Interviewer: A phenylalanine sits on a strand of the target, next to a helix bearing leucines and a glutamine. The target is an integrase DNA-binding domain-containing protein from Alphaproteobacteria, and the binder is a nanobody, numbered sequentially along its chain.

Target: MSLTTLKVRHAKPGRHADAHGLYLHVRESGARSWVLRIQHRGSRRDFGLGPVHEVSLAETRALAAELRKQVRTGLEPQRERPGRRRSAPTFESVARDC

Starting nanobody: DVQLVESGGGLVQPGGSLRLSCAASGDISRILLMGWYRQAPGKQRELVATILKFGDTMYADSVKGRFTISRDNAKNTVYLQMNSLRPEDTAVYYCNAFTITRGGEETDYWGQGTLVTVSS

Backbone model:
């Protein structure tokens, strides 16, 4: 179940899932923060993404997506050839003209 | 806009150490994470280390235990401490800042790069 801004404001202490390992952690003190849980190669890691009052739901969703991308690309050996630049469109544009 | 300036690159022998700095200026309140990438000649740019605004870090397997990313918030500067350097660490190192607008648009900012050469 996705979070809403209303749920973020009013949720009781505990963990409240958004999507793709992102959740709101509400402490017994009432402190509210974002956590991203990533499972990668059988290991689980939790990343603190900041307090709700500094990072909005929209911001934390975008940050979580970027972090998941970094884990996927930065932690796995790249089998891609170095001669293929990270920017594939330039190579594909040239190939298309040929 | 965000401006990033790297420094600290140079020539060092295998087993040596260097500390890279990345000073951030401009609209820095929107930075949610910063990182170091590197690009060796003929290779794609690769992520080396990431530090989140609120302190968590992540490292590529090839540098774990040798490199440490850190931040000095008072100076708006991110560091990469590189120990036990090897010839394969030779590359141009780039600082990156990941920002998000309130509308959810992602923007990356890059520094100019600083060259690290590890050779006898």
């Amino acid at each position: 179940m996705s979070l809403t801004t209303l749920k973020v404001r009013h949720a009781k202490p505990g963990r409240h899932a958004d999507a793709h390992g992102l959740y709101l952690h509400v402490r017994e003190s009432g402190a509210r923060s974002w956590v991203l849980r990533i499972q990668h190669r059988g290991s689980r890691r939790d990343f603190g993404l900041g307090p709700v009052h500094e990072v909005s739901l929209a911001e934390t969703r975008a940050l979580a997506a970027e972090l998941r991308k970094q884990v996927r690309t930065g932690l796995e050996p790249q089998r891609e050839r170095p001669g293929r630049r990270r920017s594939a469109p330039t190579f594909e544009s040239v190939a298309r003209d040929c | 806009d965000v401006q990033l300036v790297e420094s600290g690159g140079g020539l060092v022998q295998p087993g040596g150490s260097l500390r890279l700095s990345c000073a951030a200026s401009g609209d820095i309140s929107r930075i949610l994470l910063m990182g170091w990438y590197r690009q060796a000649p003929g290779k794609q740019r690769e992520l080396v280390a990431t530090i989140l605004k609120f302190g968590d870090t992540m490292y590529a397997d090839s540098v774990k235990g040798r490199f440490t990313i850190s931040r000095d918030n008072a100076k708006n500067t991110v560091y990469l401490q590189m120990n036990s350097l090897r010839p394969e660490d030779t590359a141009v190192y780039y600082c990156n800042a990941f920002t998000i607008t309130r509308g959810g648009e992602e923007t990356d900012y890059w520094g100019q790069g600083t060259l690290v050469t590890v050779s006898s």

What kind of evidence do we have?

Designer: Every structure and every effect on binding is a model's prediction, with no assay behind it. Each round is compared with the baseline, the best design so far.

Interviewer: Round 1 is T50H+K53P+Y59M, in CDR2. The binder's T50 hydrogen-bonds to target Q70, while K53 and Y59 only graze target E54 and L75.

Designer: The predicted loss is large. No reliable pose emerges, so contacts cannot explain it, and no single replacement can be blamed.

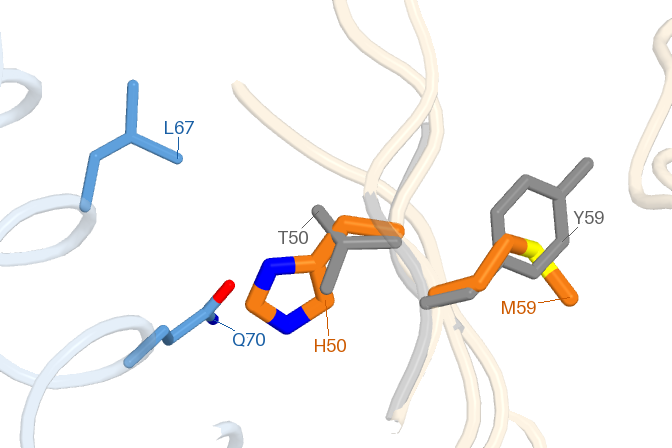
Y59M and T50H on the earlier design's pose near target L67 and Q70, with old side chains gray, new ones orange and target residues blue. Only one of the repeated predictions is pictured each time, with dashes for its possible hydrogen bonds; the text follows the consensus of the predictions, so the two can differ.

Interviewer: Round 2 tries L52F. This CDR2 leucine lies against target F47, that strand phenylalanine, and helix residue L67.

Designer: The calculation disfavors it. The ring keeps both partners and adds target L49, so it may simply be too bulky between strand and helix.

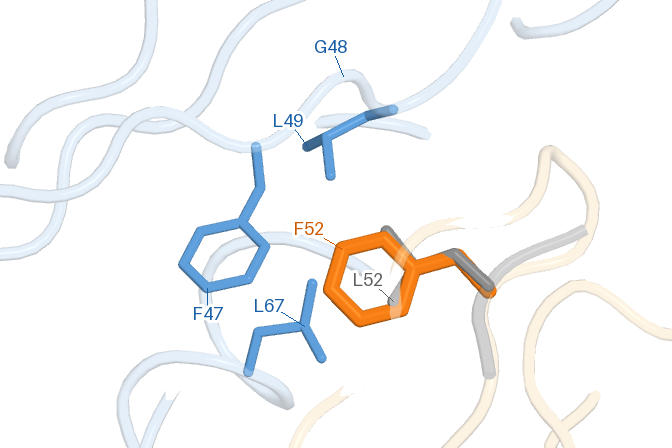
L52F with target F47, G48, L49 and L67.

Interviewer: Round 3 is F54V+D56N+E106N. The binder's F54 covers target L49, G50, P51, E54 and V55. D56 rests on target F47 and hydrogen-bonds to the G48 backbone, and E106 brushes target A62.

Designer: Predicted binding is about unchanged, and the baseline stays. Valine reaches only L49 and G50, N56 preserves the aspartate's contacts, and N106 has no steady partner. Binder K64 gains a salt bridge to target E76, perhaps offsetting the lost packing.

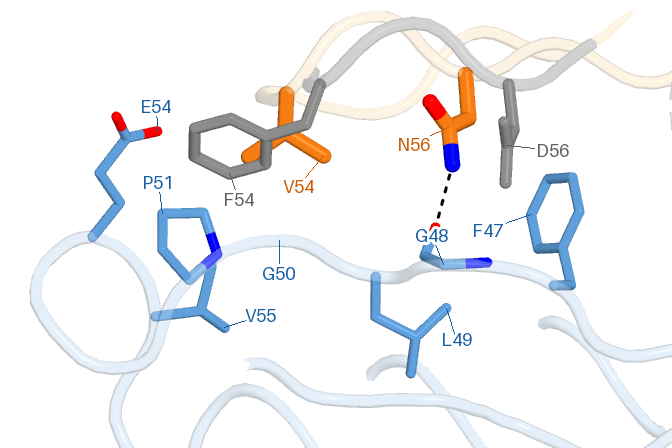
F54V and D56N along target F47 to P51, E54 and V55.

Interviewer: What about L33R in round 4? That CDR1 leucine touches target L63 and L67.

Designer: It is predicted to weaken binding greatly. The pose shifts, and arginine forms a salt bridge with target E66 in place of the leucine contacts. A long, charged side chain probably suits this greasy helix face poorly.

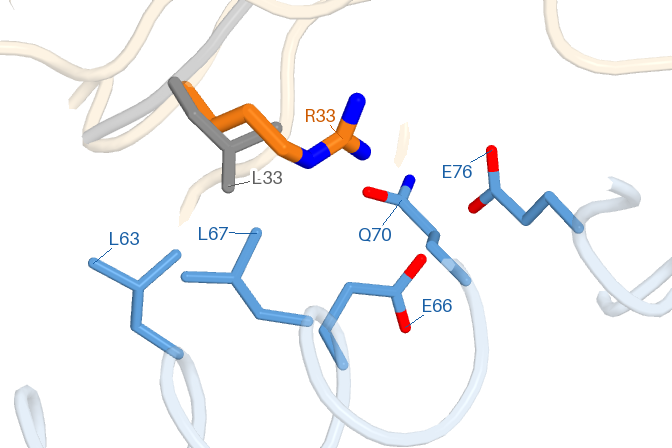
L33R, with the old binder laid onto the new pose, near target L63, E66, L67 and Q70.

Interviewer: Round 5 is L52T, at the leucine between target F47 and L67.

Designer: The calculation is essentially indifferent, so leucine stays. In a shifted pose, threonine touches only L67, which binder M58 now reaches too. That neighbor may compensate for the smaller side chain.

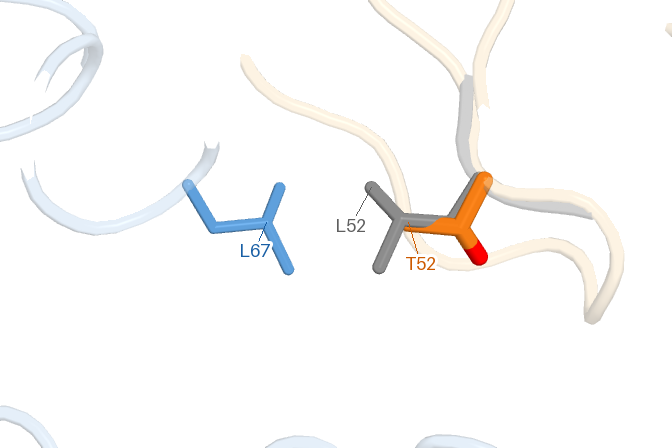
L52T beside target L67, with the old binder laid onto the new pose.

Interviewer: Round 6 is D108Y, in CDR3, where the aspartate has no steady partner.

Designer: This is a predicted gain, and it becomes the baseline. The pose shifts, and tyrosine hydrogen-bonds to target E66 while lying against E66 and P77. It likely helps by bridging helix and loop, and by removing a negative charge near a glutamate.

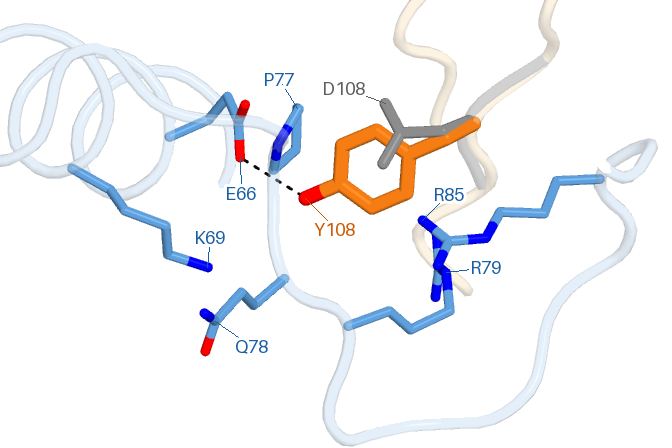
D108Y near target E66, P77 and R79, with the old binder laid onto the new pose.

Interviewer: Round 7 combines M58L+F98Y+T107D. The binder's M58 touches target F47, Q70 and V71, F98 touches target A62, L63 and E66, and T107 has no stable contact.

Designer: The calculation favors the set, and all three carry forward. L58 keeps methionine's partners. Y98 stays on L63 and E66 and adds a hydrogen bond to the A62 backbone, while D107 skims target R79 and R84. The new bond is a plausible contributor, though nothing isolates it.

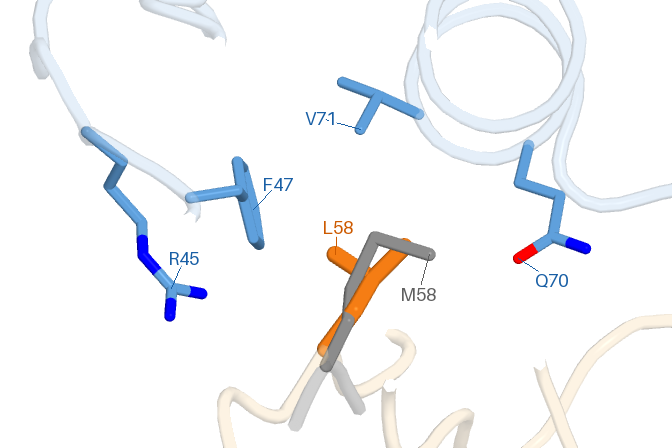
M58L with target R45, F47, Q70 and V71.

Interviewer: Round 8 is L52M+D56L+Y109W. The binder's L52 touches target F47 and L67, D56 sits on F47 and bonds to the G48 backbone, and Y109 has no steady contact.

Designer: A large predicted loss follows. The pose shifts, methionine trades its position's usual partners for target L49, and W109 finds none. L56 touches F47 and G48 but cannot make the side-chain hydrogen bond. Either CDR2 change could loosen the hold on the strand.

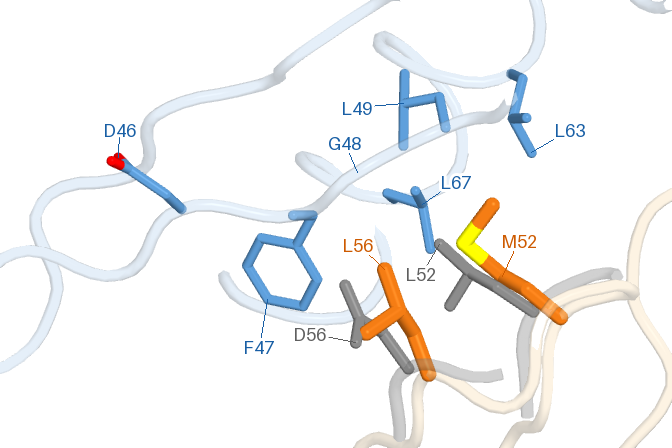
L52M and D56L with target D46 to L49, L63 and L67.

Interviewer: And L52I+F54L+D107A, round 9? Here L52 meets target F47 and L67, F54 spans the target patch from L49 to V55, and D107 skims target R79 and R84.

Designer: It is strongly disfavored by the calculation. In a shifted pose, isoleucine keeps both partners, L54 covers only target G48 to G50, and A107 has no steady contact. Valine also covered less at 54 without a net cost, so the contacts do not explain so large a drop.

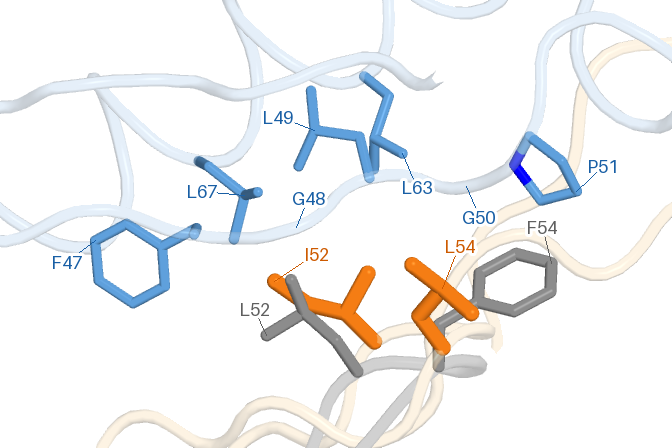
F54L and L52I with target F47 to P51, L63 and L67.

Interviewer: Round 10 tests L52Y alone, again starting from contacts with target F47 and L67.

Designer: Binding is predicted to weaken sharply. Tyrosine leaves both for target G48, L49 and L63, and hydrogen-bonds to the L49 backbone. Together with phenylalanine, it suggests that aromatic rings fit badly here.

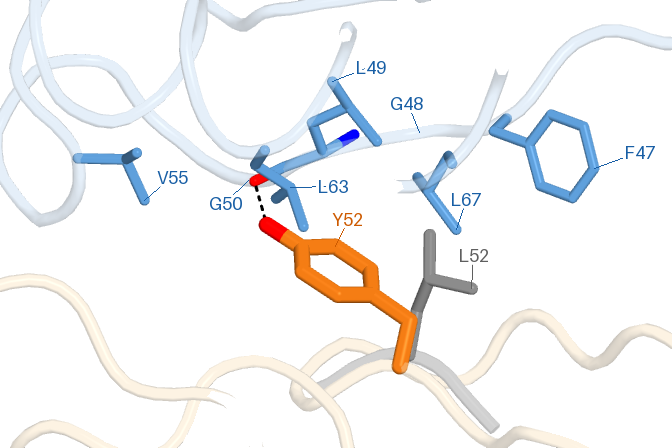
L52Y with target F47 to G50, V55, L63 and L67.

Interviewer: Round 11 is F54Y, at the ring covering target L49, G50, P51, E54 and V55.

Designer: There is no clear predicted change, and phenylalanine stays. Tyrosine covers much the same patch and hydrogen-bonds to target E54. That bond may only repay the cost of taking the polar groups out of water.

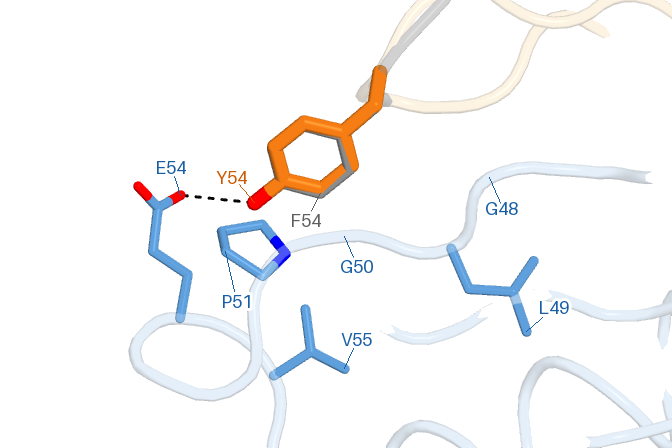
F54Y with target G48 to P51, E54 and V55.

Interviewer: Round 12, F54G, removes the side chain from that same patch.

Designer: The result is a predicted loss. Glycine makes no steady contact and may also loosen the loop. Since designs with valine or tyrosine hold level, the position seems to need some packing, though not necessarily a ring.

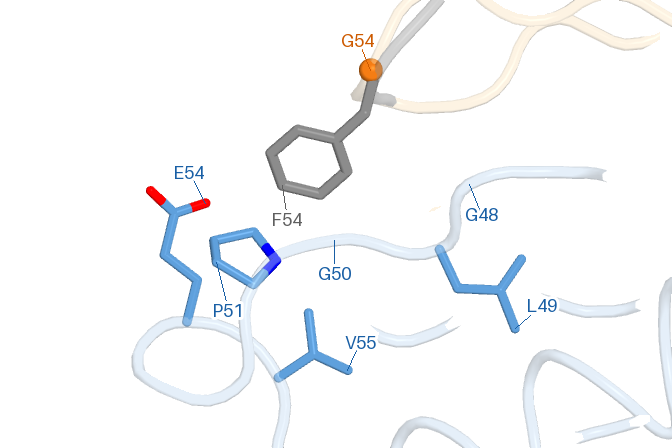
F54G with target G48 to P51, E54 and V55.

Interviewer: Round 13 is L52S+T57D+I100R. The binder's L52 touches target F47 and L67, T57 has a backbone hydrogen bond with target R45, and I100 in CDR3 lies on target E59, A62 and L63.

Designer: The calculation disfavors this heavily. The nanobody adopts a different pose, with S52 lacking a steady partner, D57 grazing target E76 and P77, and R100 touching only E59. Losing hydrophobic packing in both loops is a likely cause.

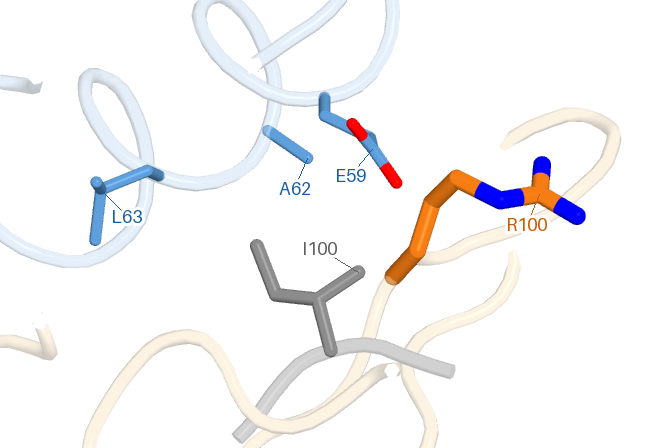
I100R with target E59, A62 and L63.

Interviewer: Round 14 makes E105T, where the CDR3 glutamate lightly touches target R81.

Designer: The prediction stays level, and the baseline holds. Threonine brushes target R84 instead, so this position appears peripheral.

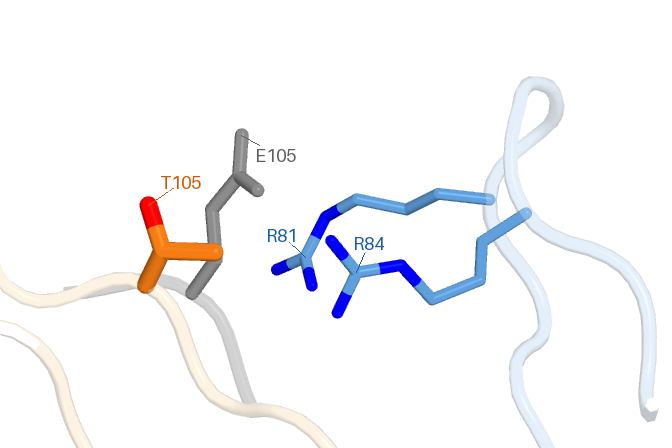
E105T with target R81 and R84.

Interviewer: Round 15 is T50F+L58I+Y108N. The binder's T50 bonds to target Q70, L58 touches target F47, Q70 and V71, and Y108 bonds to target E66 and rests on P77.

Designer: Together they are predicted to weaken binding. F50 only packs against Q70, I58 loses Q70, and N108 keeps just P77. Binder L52 also leaves F47. The missing hydrogen bonds may outweigh a new salt bridge from binder D107 to target R81.

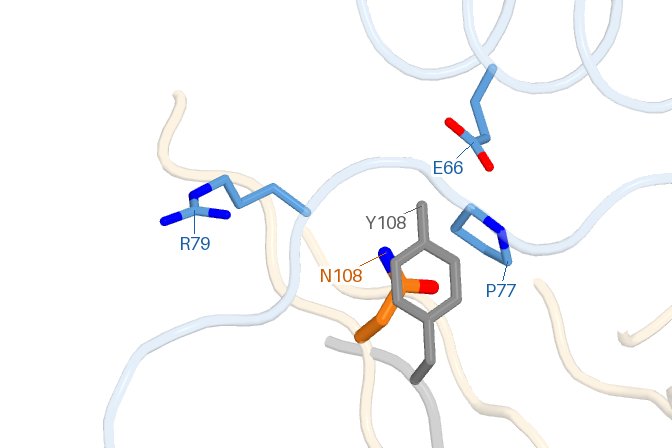
Y108N with target E66, P77 and R79.

Interviewer: Round 16 is L33P+I100E+Y108Q. The binder's L33 touches target L63 and L67, I100 covers target E59, A62 and L63, and Y108 engages target E66 and P77.

Designer: That brings a steep predicted loss. The pose shifts, proline keeps only L63, and Q108 merely grazes target P77 and R79. E100 puts a negative charge beside target E59, and binder Y98 loses its bond to A62. Repulsion and lost packing probably add up.

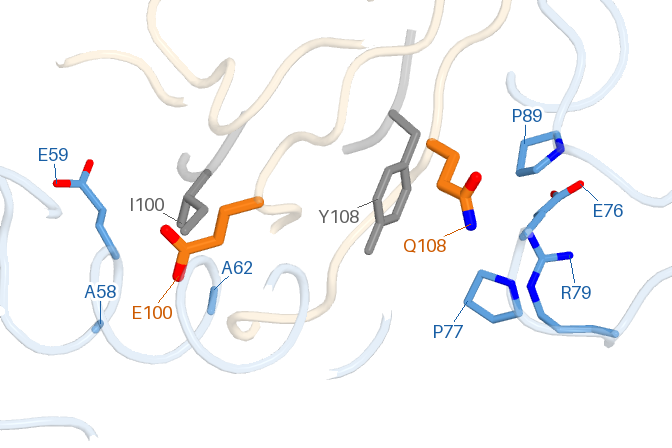
Y108Q and I100E with target E59, A62, P77 and R79.

Interviewer: Round 17 takes T57D alone. The threonine has that backbone hydrogen bond with target R45.

Designer: It comes out about neutral in the calculation and is not kept. The pose shifts, D57 grazes target E76 to Q78, and binder L47 and T50 pick up target L75. This suggests that T57D alone does not account for round 13.

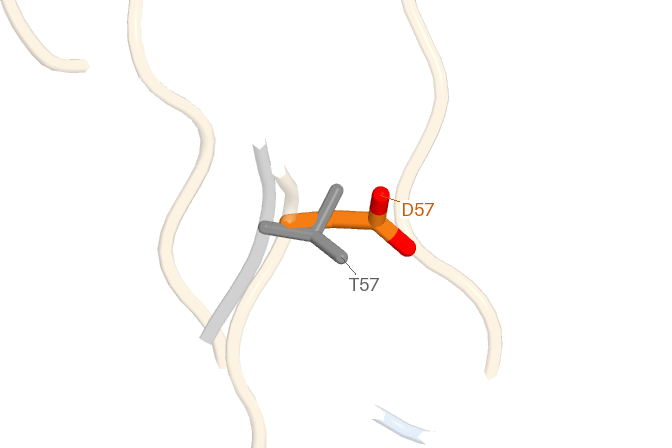
T57D, with the old binder laid onto the new pose and no target residue near enough to draw.

Interviewer: Round 18 is L33A+G104L+D107Y. The binder's L33 touches target L63 and L67, G104 has no steady contact, and D107 skims target R79 and R84.

Designer: The trio is predicted to strengthen binding and becomes the baseline. A33 has no steady partner, but L104 reaches target A58, and Y107 lies on target G83 and R84. Salt bridges appear from binder R30 to target E59 and from binder E106 to target R81. Broader CDR3 contact may be responsible, though the credit cannot be divided. Leucine at 33 looks dispensable here, so round 4 more likely reflects what arginine adds.

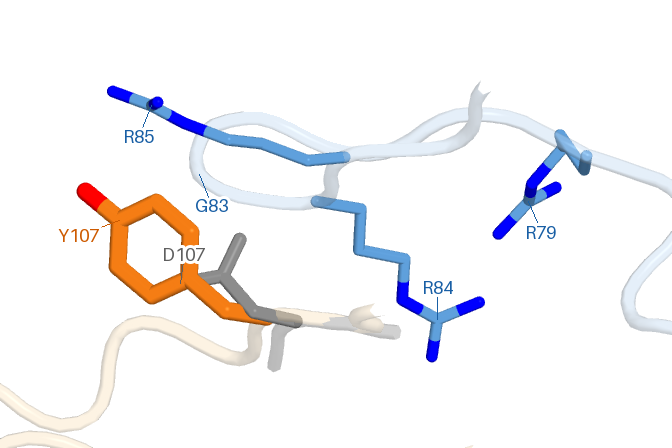
D107Y with target R79, G83, R84 and R85.

Interviewer: Round 19 is R30Y+L58R+Y108F. The binder's R30 pairs with target E59, L58 touches target F47 and V71, and Y108 bonds to target E66 while resting on P77 and R84.

Designer: The predicted loss is large. Y30 has no steady partner, and R58 brings a charge against the same hydrophobic residues. F108 still touches E66 and P77 but lacks the hydroxyl for the bond. Binder E106 also loses its salt bridge. Any of these could contribute.

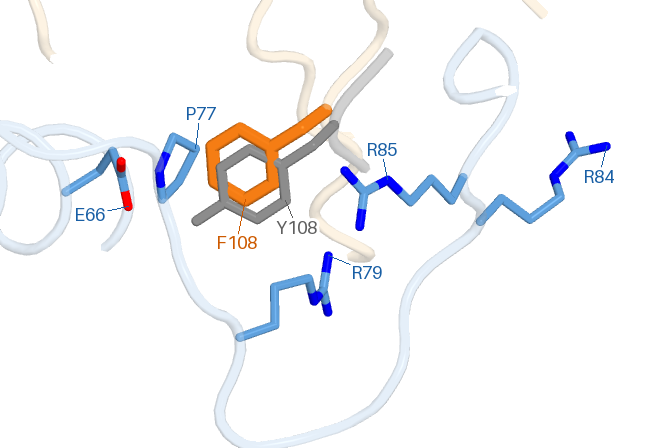
Y108F with target E66, P77, R79, R84 and R85.

Interviewer: Which design comes out best overall?

Designer: The one from round 18, carrying L33A+M58L+F98Y+G104L+T107Y+D108Y relative to the start. It is predicted to bind far better than the starting nanobody, with a confidently modelled interface.

Its sequence: DVQLVESGGGLVQPGGSLRLSCAASGDISRILAMGWYRQAPGKQRELVATILKFGDTLYADSVKGRFTISRDNAKNTVYLQMNSLRPEDTAVYYCNAYTITRGLEEYYYWGQGTLVTVSS

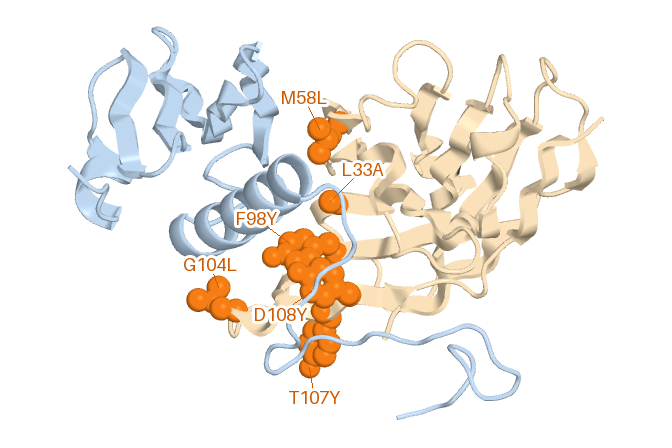
The whole final complex, with the target pale blue, the binder pale orange and side chains that differ from the start as orange spheres.

Interviewer: What does this target want from a binder?

Designer: The predictions favor hydrophobic cover over target F47, L67 and V71, supplied by leucines at binder 52 and 58, with threonine tolerated at 52. Binder 54 needs a side chain on the patch around target L49, and phenylalanine and tyrosine serve about equally. The favored designs keep hydrogen bonds from binder T50 to target Q70 and from binder D56 to the target G48 backbone.

In CDR3, the clearest single gain is tyrosine at 108, spanning target E66 and P77. Binder Y98, L104 and Y107, and the salt bridges from R30 and E106, have support only as parts of combinations.

The predictions argue against aromatic rings at binder 52, glycine at 54 and arginine at 33. Less certainly, because they come with other replacements, they discourage charges at 58 or 100 and giving up the hydrogen bonds at 50, 56 and 108. An added salt bridge or hydrogen bond is no assurance of a predicted gain when it displaces hydrophobic packing.